The target was a nucleotidyltransferase family protein from Bacillaceae.

Target sequence: MLKHEADLIRFLRSDSWLMEMLEAVESESLPDAWVGAGVIRRLVSDRQTGRHTTERLDDVDVVCFDASDVSEEWEKAAERRLWLRLPQVPWSVKNQARMHHKNGLPPFRSTLDGVASFPETCTAVAVRLERGQLRLAAPYGVEALLNMTITPTPLYRSGEKHHIYRTRLREKSWKSEWPEVRE

Starting binder sequence: MYKEIVKKLLEKGGGELQEYLEEIEKDLEENKNLSIEEVKEKIAEFFTNIQEDSFEEGLKEVGIKDKKERKKLFIGFKLYVTDLYLKRKKQ

Predicted structure:
């Protein structure tokens, strides 16, 4: 049972498929690039519940930051390079430098600023390789992820965006695959 | 499991789904002598040019009504096509 961030880091380092993906992202030198929570959440959910899901049907989200080119063409070119390097991964590249206007926020200064704006604390988690070392970013900690609990991030805790958060709760794909997920 | 579901949908589906299967099979035959690097380029080109909306419409035609399910099936389709191209090169 994973209890702390250190346990999570050791566990993620032990997963060869995740490490292969992180190596591919590092090798393409994508700016400020992290792999988002989706694949992490699947790995953690299986480990915490003792299930073994083998399907890779969710996009593998790569979140980057490049303010010099915010076009969709840049994202598609980055996806193509990742496909050429590792074609069995369903890559999805999102440049956080263009995402602030979709949320009505001030411009982000980094990928992690974008990650911190995600609706759920369990979703606001990302990993990367940096010089052979696994780096984990969790602006709001890993407790919700490790306890399989859905809680809102500060931006979604109240006000207008809280309504958006509650609507997303009704679309509970995580809970449908792992009934242990709590709200 | 979604790869197997996609395989059956492509084999049994009418309209746009069957057209994708025919296109894939034609590509595989025309390119069976390509190097592994050339195959990777074809996979990348295929996914750059494919229209997700067209594939989803084909899924609607065979009765897949849930949007989240259609999105998972599209990812499964991309993985299935990738497997077909890569397995051909191993033979």
């Amino acid at each position: 049972m994973l209890k702390h961030e250190a346990d999570l880091i050791r566990f993620l380092r032990s997963d060869s498929w995740l490490m292969e993906m992180l190596e591919a992202v590092e090798s393409e030198s994508l700016p400020d690039a992290w792999v988002g929570a989706g694949v992490i959440r699947r790995l953690v959910s299986d480990r915490q519940t003792g299930r073994h899901t083998t399907e890779r049907l969710d996009d593998v989200d790569v979140v980057c930051f490049d303010a010099s080119d915010v076009s969709e063409e840049w994202e598609k070119a980055a996806e193509r390079r990742l496909w050429l390097r590792l074609p069995q991964v369903p890559w999805s590249v999102k440049n956080q430098a263009r995402m602030h206007h979709k949320n009505g926020l001030p411009p982000f200064r980094s990928t992690l600023d974008g990650v911190a704006s995600f609706p759920e604390t369990c979703t606001a988690v990302a990993v990367r390789l940096e010089r052979g070392q696994l780096r984990l970013a969790a602006p709001y900690g890993v407790e919700a992820l490790l306890n399989m609990t859905i809680t809102p991030t500060p931006l979604y805790r109240s006000g207008e965006k809280h309504h958006i958060y509650r609507t997303r709760l009704r679309e509970k794909s995580w809970k449908s695959e792992w009934p242990e997920v709590r709200e | 499991m979604y790869k197997e579901i996609v395989k059956k949908l492509l084999e049994k589906g009418g309209g746009e789904l069957q057209e994708y299967l025919e296109e894939i099979e034609k590509d595989l035959e025309e390119n069976k002598n390509l190097s592994i690097e050339e195959v990777k380029e074809k996979i990348a080109e295929f996914f750059t040019n494919i229209q997700e909306d067209s594939f989803e419409e084909g899924l609607k035609e065979v009765g897949i009504k849930d949007k989240k399910e259609r999105k998972k099936l599209f990812i499964g389709f991309k993985l299935y096509v990738t497997d077909l191209y890569l397995k051909r090169k191993k033979q």

All structures and binding outcomes described here were predicted by computation, and none came from an assay.

The first design introduced I75P in the fifth helix of the 91-residue minibinder. The starting binder, which served as the baseline, could not be placed reliably on the target, so Ile75 had no assignable contacts. With I75P made, binding was predicted to be poorer, and the swap was dropped. The placement remained uncertain. Proline lacks the backbone NH needed for helical hydrogen bonding and may have distorted the helix.

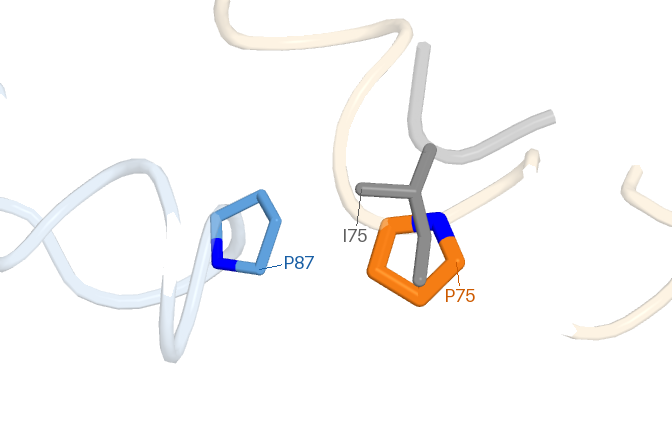
The I75P swap near target Pro87, with the old binder laid onto the new pose, the old side chain in gray, the new one in orange and the target in blue. Here and below, any dashes link polar atoms that lie close in one sampled model; the text goes by what most predictions agree on, which may be fewer bonds.

M1E replaced the binder's N-terminal methionine, which likewise had no defined partner, with an acidic residue. Given this swap, the model expected essentially unaltered binding. No dependable binding mode emerged to show what Glu1 might touch, and Met1 was retained.

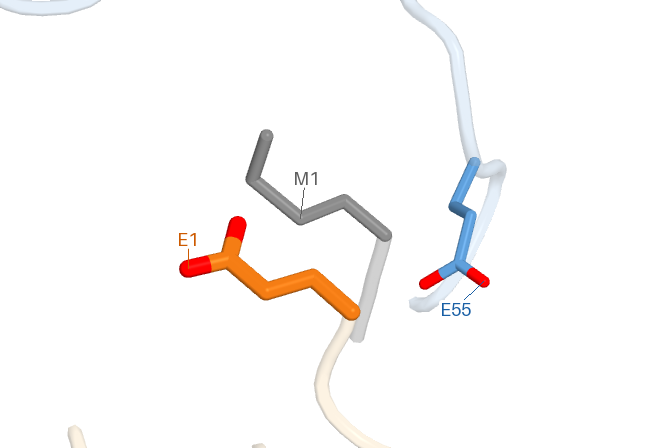
The M1E swap, shown with target Glu55.

I43E/K78R put a charge in place of Ile43 in the binder's third helix and exchanged one basic residue for another in the fifth. Neither original residue had established contacts. The variant's affinity was estimated to be lower than that of the baseline, and it was set aside. Its orientation was also unresolved. Losing a hydrophobic side chain could have weakened helix packing, but the two swaps could not be separated.

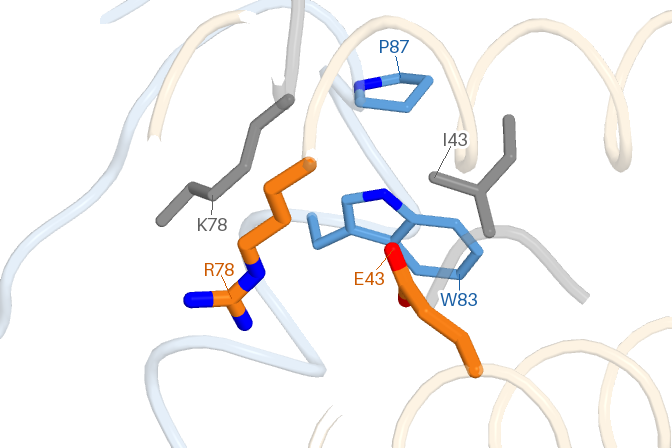
The I43E/K78R swaps, shown with target Trp83 and Pro87.

M1N returned to the binder's unplaced Met1 with a shorter, neutral amide. With this swap, binding was likely to be comparable, according to the model. The backbone of Asn1 formed a hydrogen bond to Glu55 in a target loop. Such a bond requires no particular side chain, which may explain why asparagine offered no advantage. The baseline was unchanged.

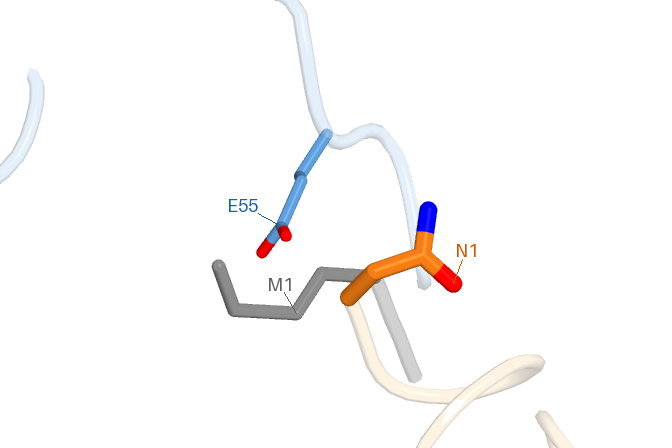
The M1N swap near target Glu55, with the old binder laid onto the new pose.

M1L kept the same binder position hydrophobic, substituting a branched side chain for the flexible Met1, still without known contacts. Given M1L, predicted binding stayed about the same, and the swap was not adopted. Leu1 could not be located on the target with confidence. The similar results for acidic, polar and hydrophobic replacements suggested that this terminal side chain mattered little.

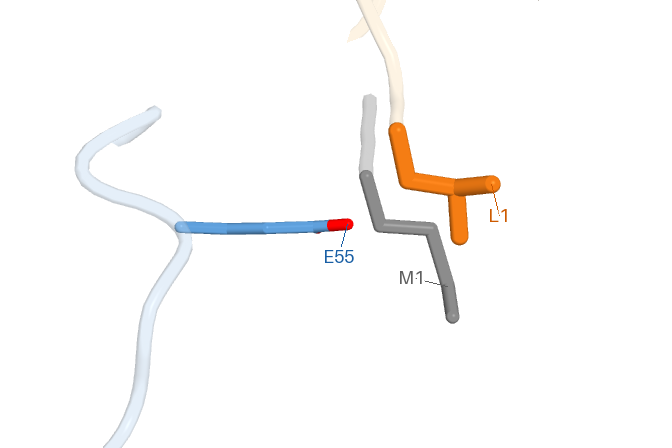
The M1L swap, shown with target Glu55.

K40M/L79R removed a positive charge from the binder's third helix and added one to the fifth. The partners of Lys40 and Leu79 were undetermined. This variant's affinity was estimated to fall below that of the baseline, and both swaps were discarded. With no trustworthy model of the complex, contacts could not account for the decline.

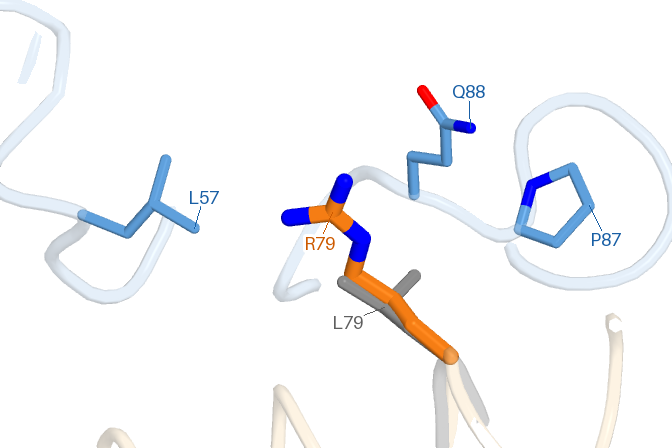
The L79R swap near target Leu57, Pro87 and Gln88, with the old binder laid onto the new pose.

K40W/L79D revisited those two binder residues, neither with an assigned contact, using a large aromatic and a short acid. If both swaps were made, the prediction was for poorer binding, so neither was kept. The complex again remained ill defined. Both pairs had put a charge at position 79, which might have disrupted hydrophobic packing, although the accompanying changes at position 40 could equally have been responsible.

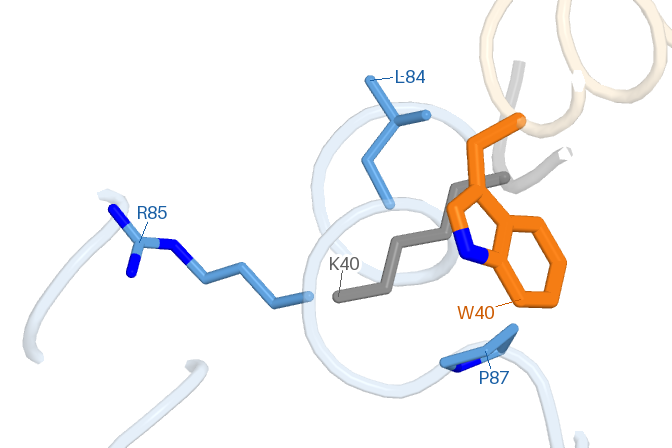
The K40W swap, shown with target Leu84, Arg85 and Pro87.

L79F changed the binder's Leu79 alone, its partners still unknown, to a larger nonpolar residue. Given L79F, the model expected no appreciable change in binding. Phe79 gained no reliable contacts, and leucine stayed in the baseline. The result was consistent with a position that tolerated different hydrophobic shapes, though the uncertain placement made this weak evidence.

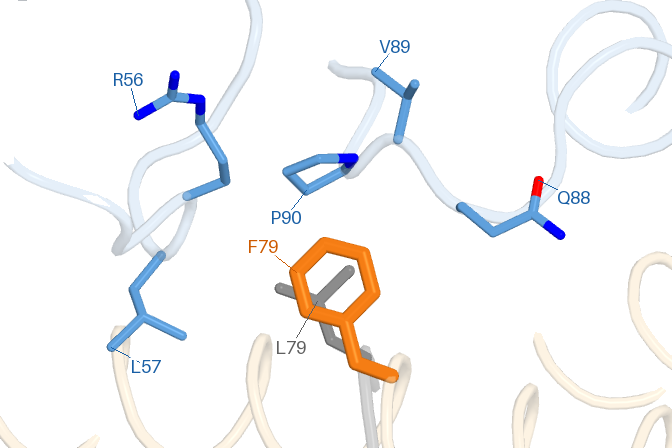
The L79F swap, shown with target Arg56, Leu57, Gln88, Val89 and Pro90.

K71E reversed the charge of Lys71 in the binder's fifth helix, where no target partner had been identified. The variant's affinity was estimated to be close to that of the baseline, and lysine was retained. The binder still lacked a settled orientation, so the comparison said little about which charge a formed interface would favor.

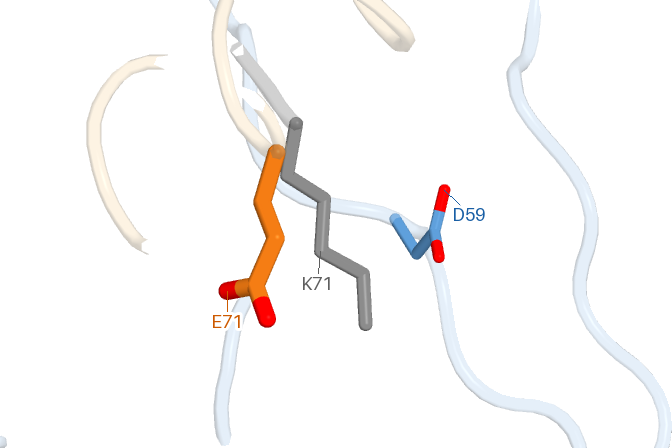
The K71E swap, shown with target Asp59.

K40Y/K68E replaced lysines in the binder's third and fifth helices, both without defined contacts, with an aromatic and an acidic residue. With the pair in place, computed binding was comparable to the baseline. Neither new side chain could be assigned a partner, and offsetting effects could not be excluded. The pair was not carried forward.

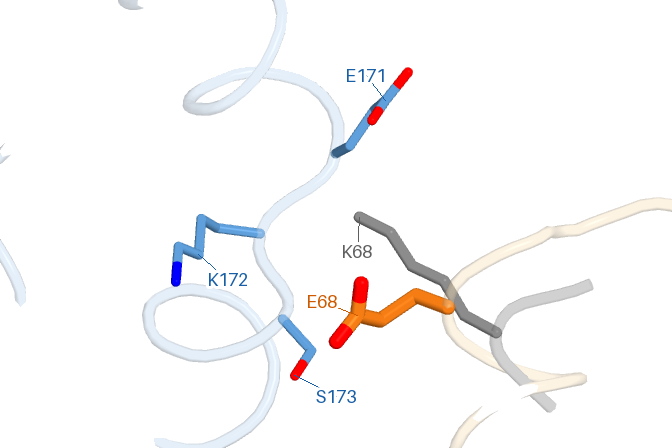
The K68E swap, shown with target Glu171, Lys172 and Ser173.

G58A added a methyl group in the binder's fourth helix, at a glycine with no established target contact. Given this swap, binding was expected to be about the same. Ala58 made no consistent contact with the target. Alanine generally stabilizes helices relative to glycine, but any such effect brought no evident benefit here, and Gly58 remained.

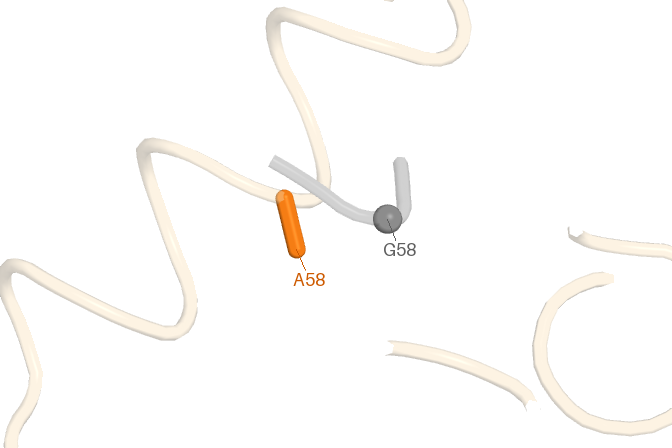
The G58A swap, with no target residue close enough to be drawn.

E45D/T48V altered one face of the binder's third helix, shortening an acid and replacing a hydroxyl with a methyl group. Neither Glu45 nor Thr48 had assignable contacts. The variant's affinity was estimated to be higher than that of the baseline, and it became the new baseline. Asp45 formed a salt bridge with the target's helical Arg80, while Val48 packed against the same residue. Arginine offers both a charged tip and a nonpolar stem, so an acid and a small hydrophobe one turn apart plausibly suited it. Neither swap was tested alone.

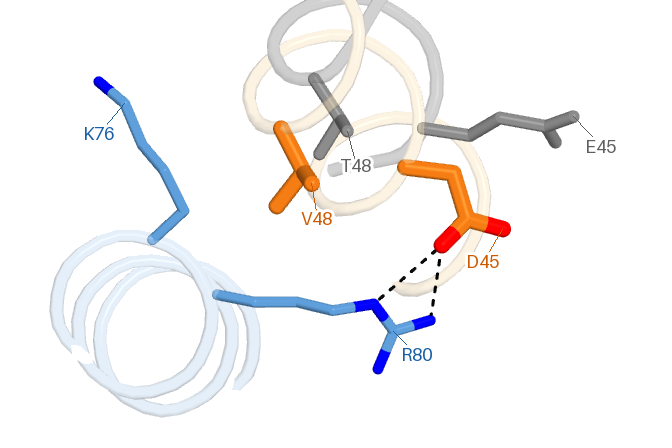
The E45D/T48V swaps, shown with target Lys76 and Arg80.

F47N, made on this baseline, substituted a small amide for Phe47 of the binder's third helix, whose ring had rested against target Trp83. With F47N made, binding was predicted to be much better, and the swap was carried forward. Asn47 still lay against the tryptophan. The binder's Val48 gained packing with target Lys76 and Glu79, and its Lys68 reached target Ser173, although its Ala44 lost contact with target Arg80. The phenyl ring may have been too bulky for this spot, with the smaller residue allowing the binder to settle more favorably along the target helix.

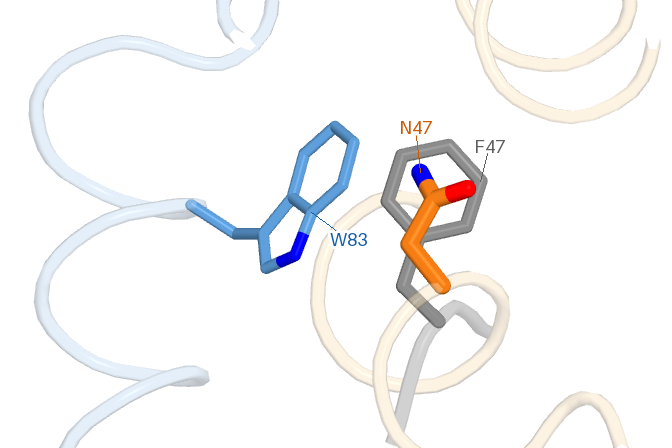
The F47N swap, shown with target Trp83.

A44L enlarged Ala44 in the binder's third helix, which had packed against target Trp83 and Leu84. Given A44L, the model expected greatly diminished binding, and the swap was rejected. The binder no longer adopted a well-defined position on the target. Although leucine matched the hydrophobic character of this patch, there was probably room for little more than a methyl group between the two helices.

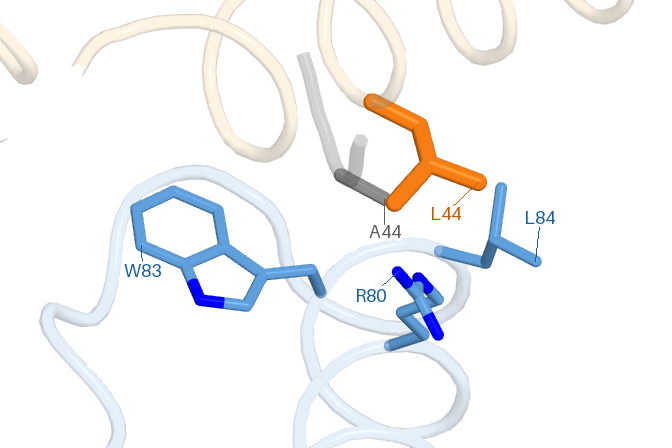
The A44L swap, shown with target Arg80, Trp83 and Leu84.

I43L/N47Y changed the binder's Ile43, which had touched target Pro87, and Asn47, which had touched target Trp83. The variant's affinity was estimated to be lower than that of the baseline, which therefore stood. Leu43 now contacted target Trp83, and Tyr47 contacted both that residue and target Pro90. The binder's Leu79 and Thr82 gained packing with target Gln88 and Trp83, respectively, but its Lys72 came close to the like-charged target Arg42. Packing of binder Val48 on target Lys76 and of binder Lys78 on target Trp83 was lost, as was the backbone hydrogen bond from binder Met1 to target Glu55. A ring at position 47 may again have displaced the binder, although I43L could also have contributed.

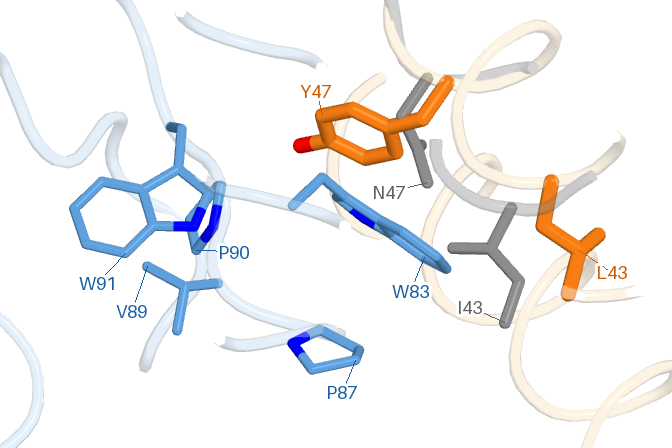
The I43L/N47Y swaps, shown with target Trp83, Pro87, Val89, Pro90 and Trp91.

K68S shortened Lys68 in the binder's fifth helix, which had packed against target Glu171 and Ser173 and formed a salt bridge with the glutamate. If this swap was made, predicted binding remained comparable. Ser68 only grazed those two target residues, and the salt bridge was gone. That charge pair probably contributed little, as is common for those exposed to water. Lys68 stayed in the baseline.

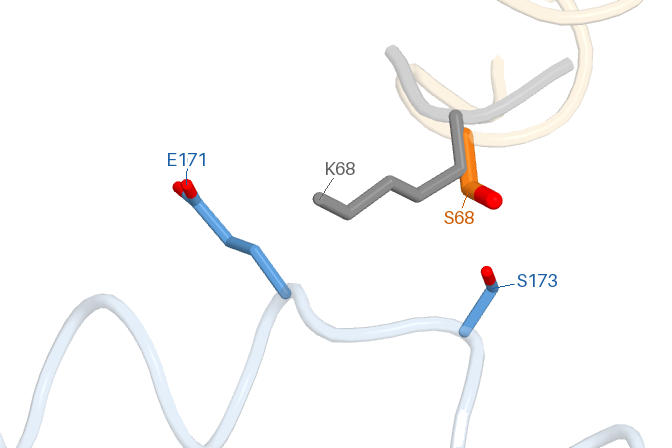
The K68S swap, shown with target Glu171 and Ser173.

I43V/I75V trimmed one carbon from each of two binder isoleucines. Ile43 had contacted target Pro87, and Ile75 had lain against target Leu57, Asp58, Asp59 and Pro90. Given both swaps, the model expected largely unaltered binding, and they were not adopted. Val43 had no persistent target contact, while Val75 kept its predecessor's partners except Asp59. The salt bridge to target Asp59 passed from binder Lys71 to Lys78, and binder Leu86 moved from target Gln88 to Pro87. These small rearrangements may have compensated for the lost packing.

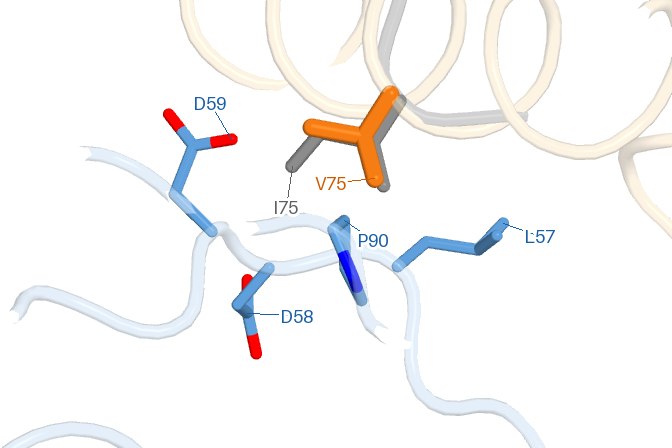
The I75V swap, shown with target Leu57, Asp58, Asp59 and Pro90.

T82S removed a methyl group from Thr82 in the binder's fifth helix, which had packed against target Pro87. The variant's affinity was estimated to be higher than that of the baseline, and the swap was kept. Ser82 formed a hydrogen bond to the backbone of that proline. New packing also appeared between binder Lys40 and target Leu84, binder Val48 and target Trp83, and binder Leu79 and target Gln88. Losing the methyl probably let the hydroxyl reach the loop's carbonyl and allowed the neighboring surfaces to draw closer.

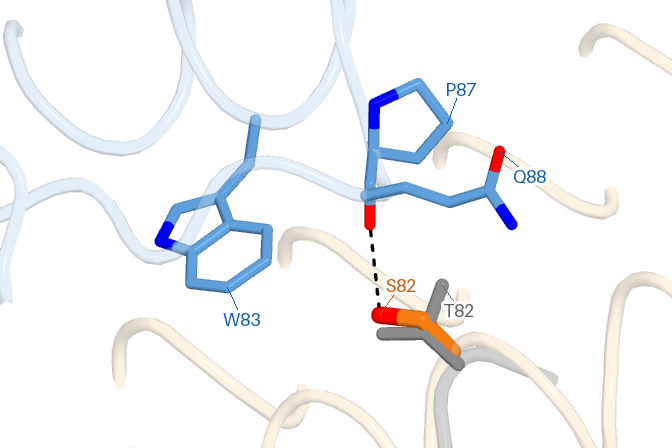
The T82S swap, shown with target Trp83, Pro87 and Gln88.

The best design overall carried E45D/F47N/T48V/T82S. It had a confidently modelled interface and was predicted to bind far better than the starting binder.

Final binder sequence: MYKEIVKKLLEKGGGELQEYLEEIEKDLEENKNLSIEEVKEKIADFNVNIQEDSFEEGLKEVGIKDKKERKKLFIGFKLYVSDLYLKRKKQ

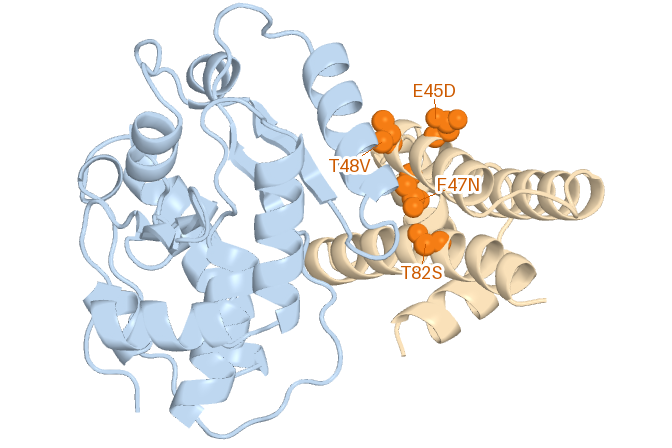
The whole final complex, with the target in pale blue, the binder in pale orange and the side chains that differ from the start as orange spheres.

The predictions favored a close fit of compact binder side chains against the target helix bearing Arg80, Trp83 and Leu84. In the binder's third helix, this meant alanine at position 44, a small residue such as asparagine at 47, and the combination of aspartate at 45 with valine at 48. Binder Glu41 joined Asp45 in pairing with target Arg80, while binder Lys40 and Ile43 lay against target Pro87.

The binder's fifth helix covered the adjacent target loops. Hydrophobic Ile75 and Leu79 both met target Pro90, and a small hydroxyl-bearing residue at position 82 was favored for bonding to the backbone of target Pro87. Binder Lys71 and Lys72 paired with target Asp59 and Glu177, respectively, but their value in the formed interface was not isolated. The side chain at binder position 68 appeared to matter little, and the binder's N terminus held target Glu55 mainly through backbone bonds, with added packing from Tyr2.

The predictions argued most strongly against leucine at binder position 44 and phenylalanine at 47. With less certainty, they disfavored proline at 75 and the paired swaps that charged positions 43 or 79. Around target Trp83 and Pro87, they favored side chains small enough to let the two surfaces meet over added hydrophobic bulk.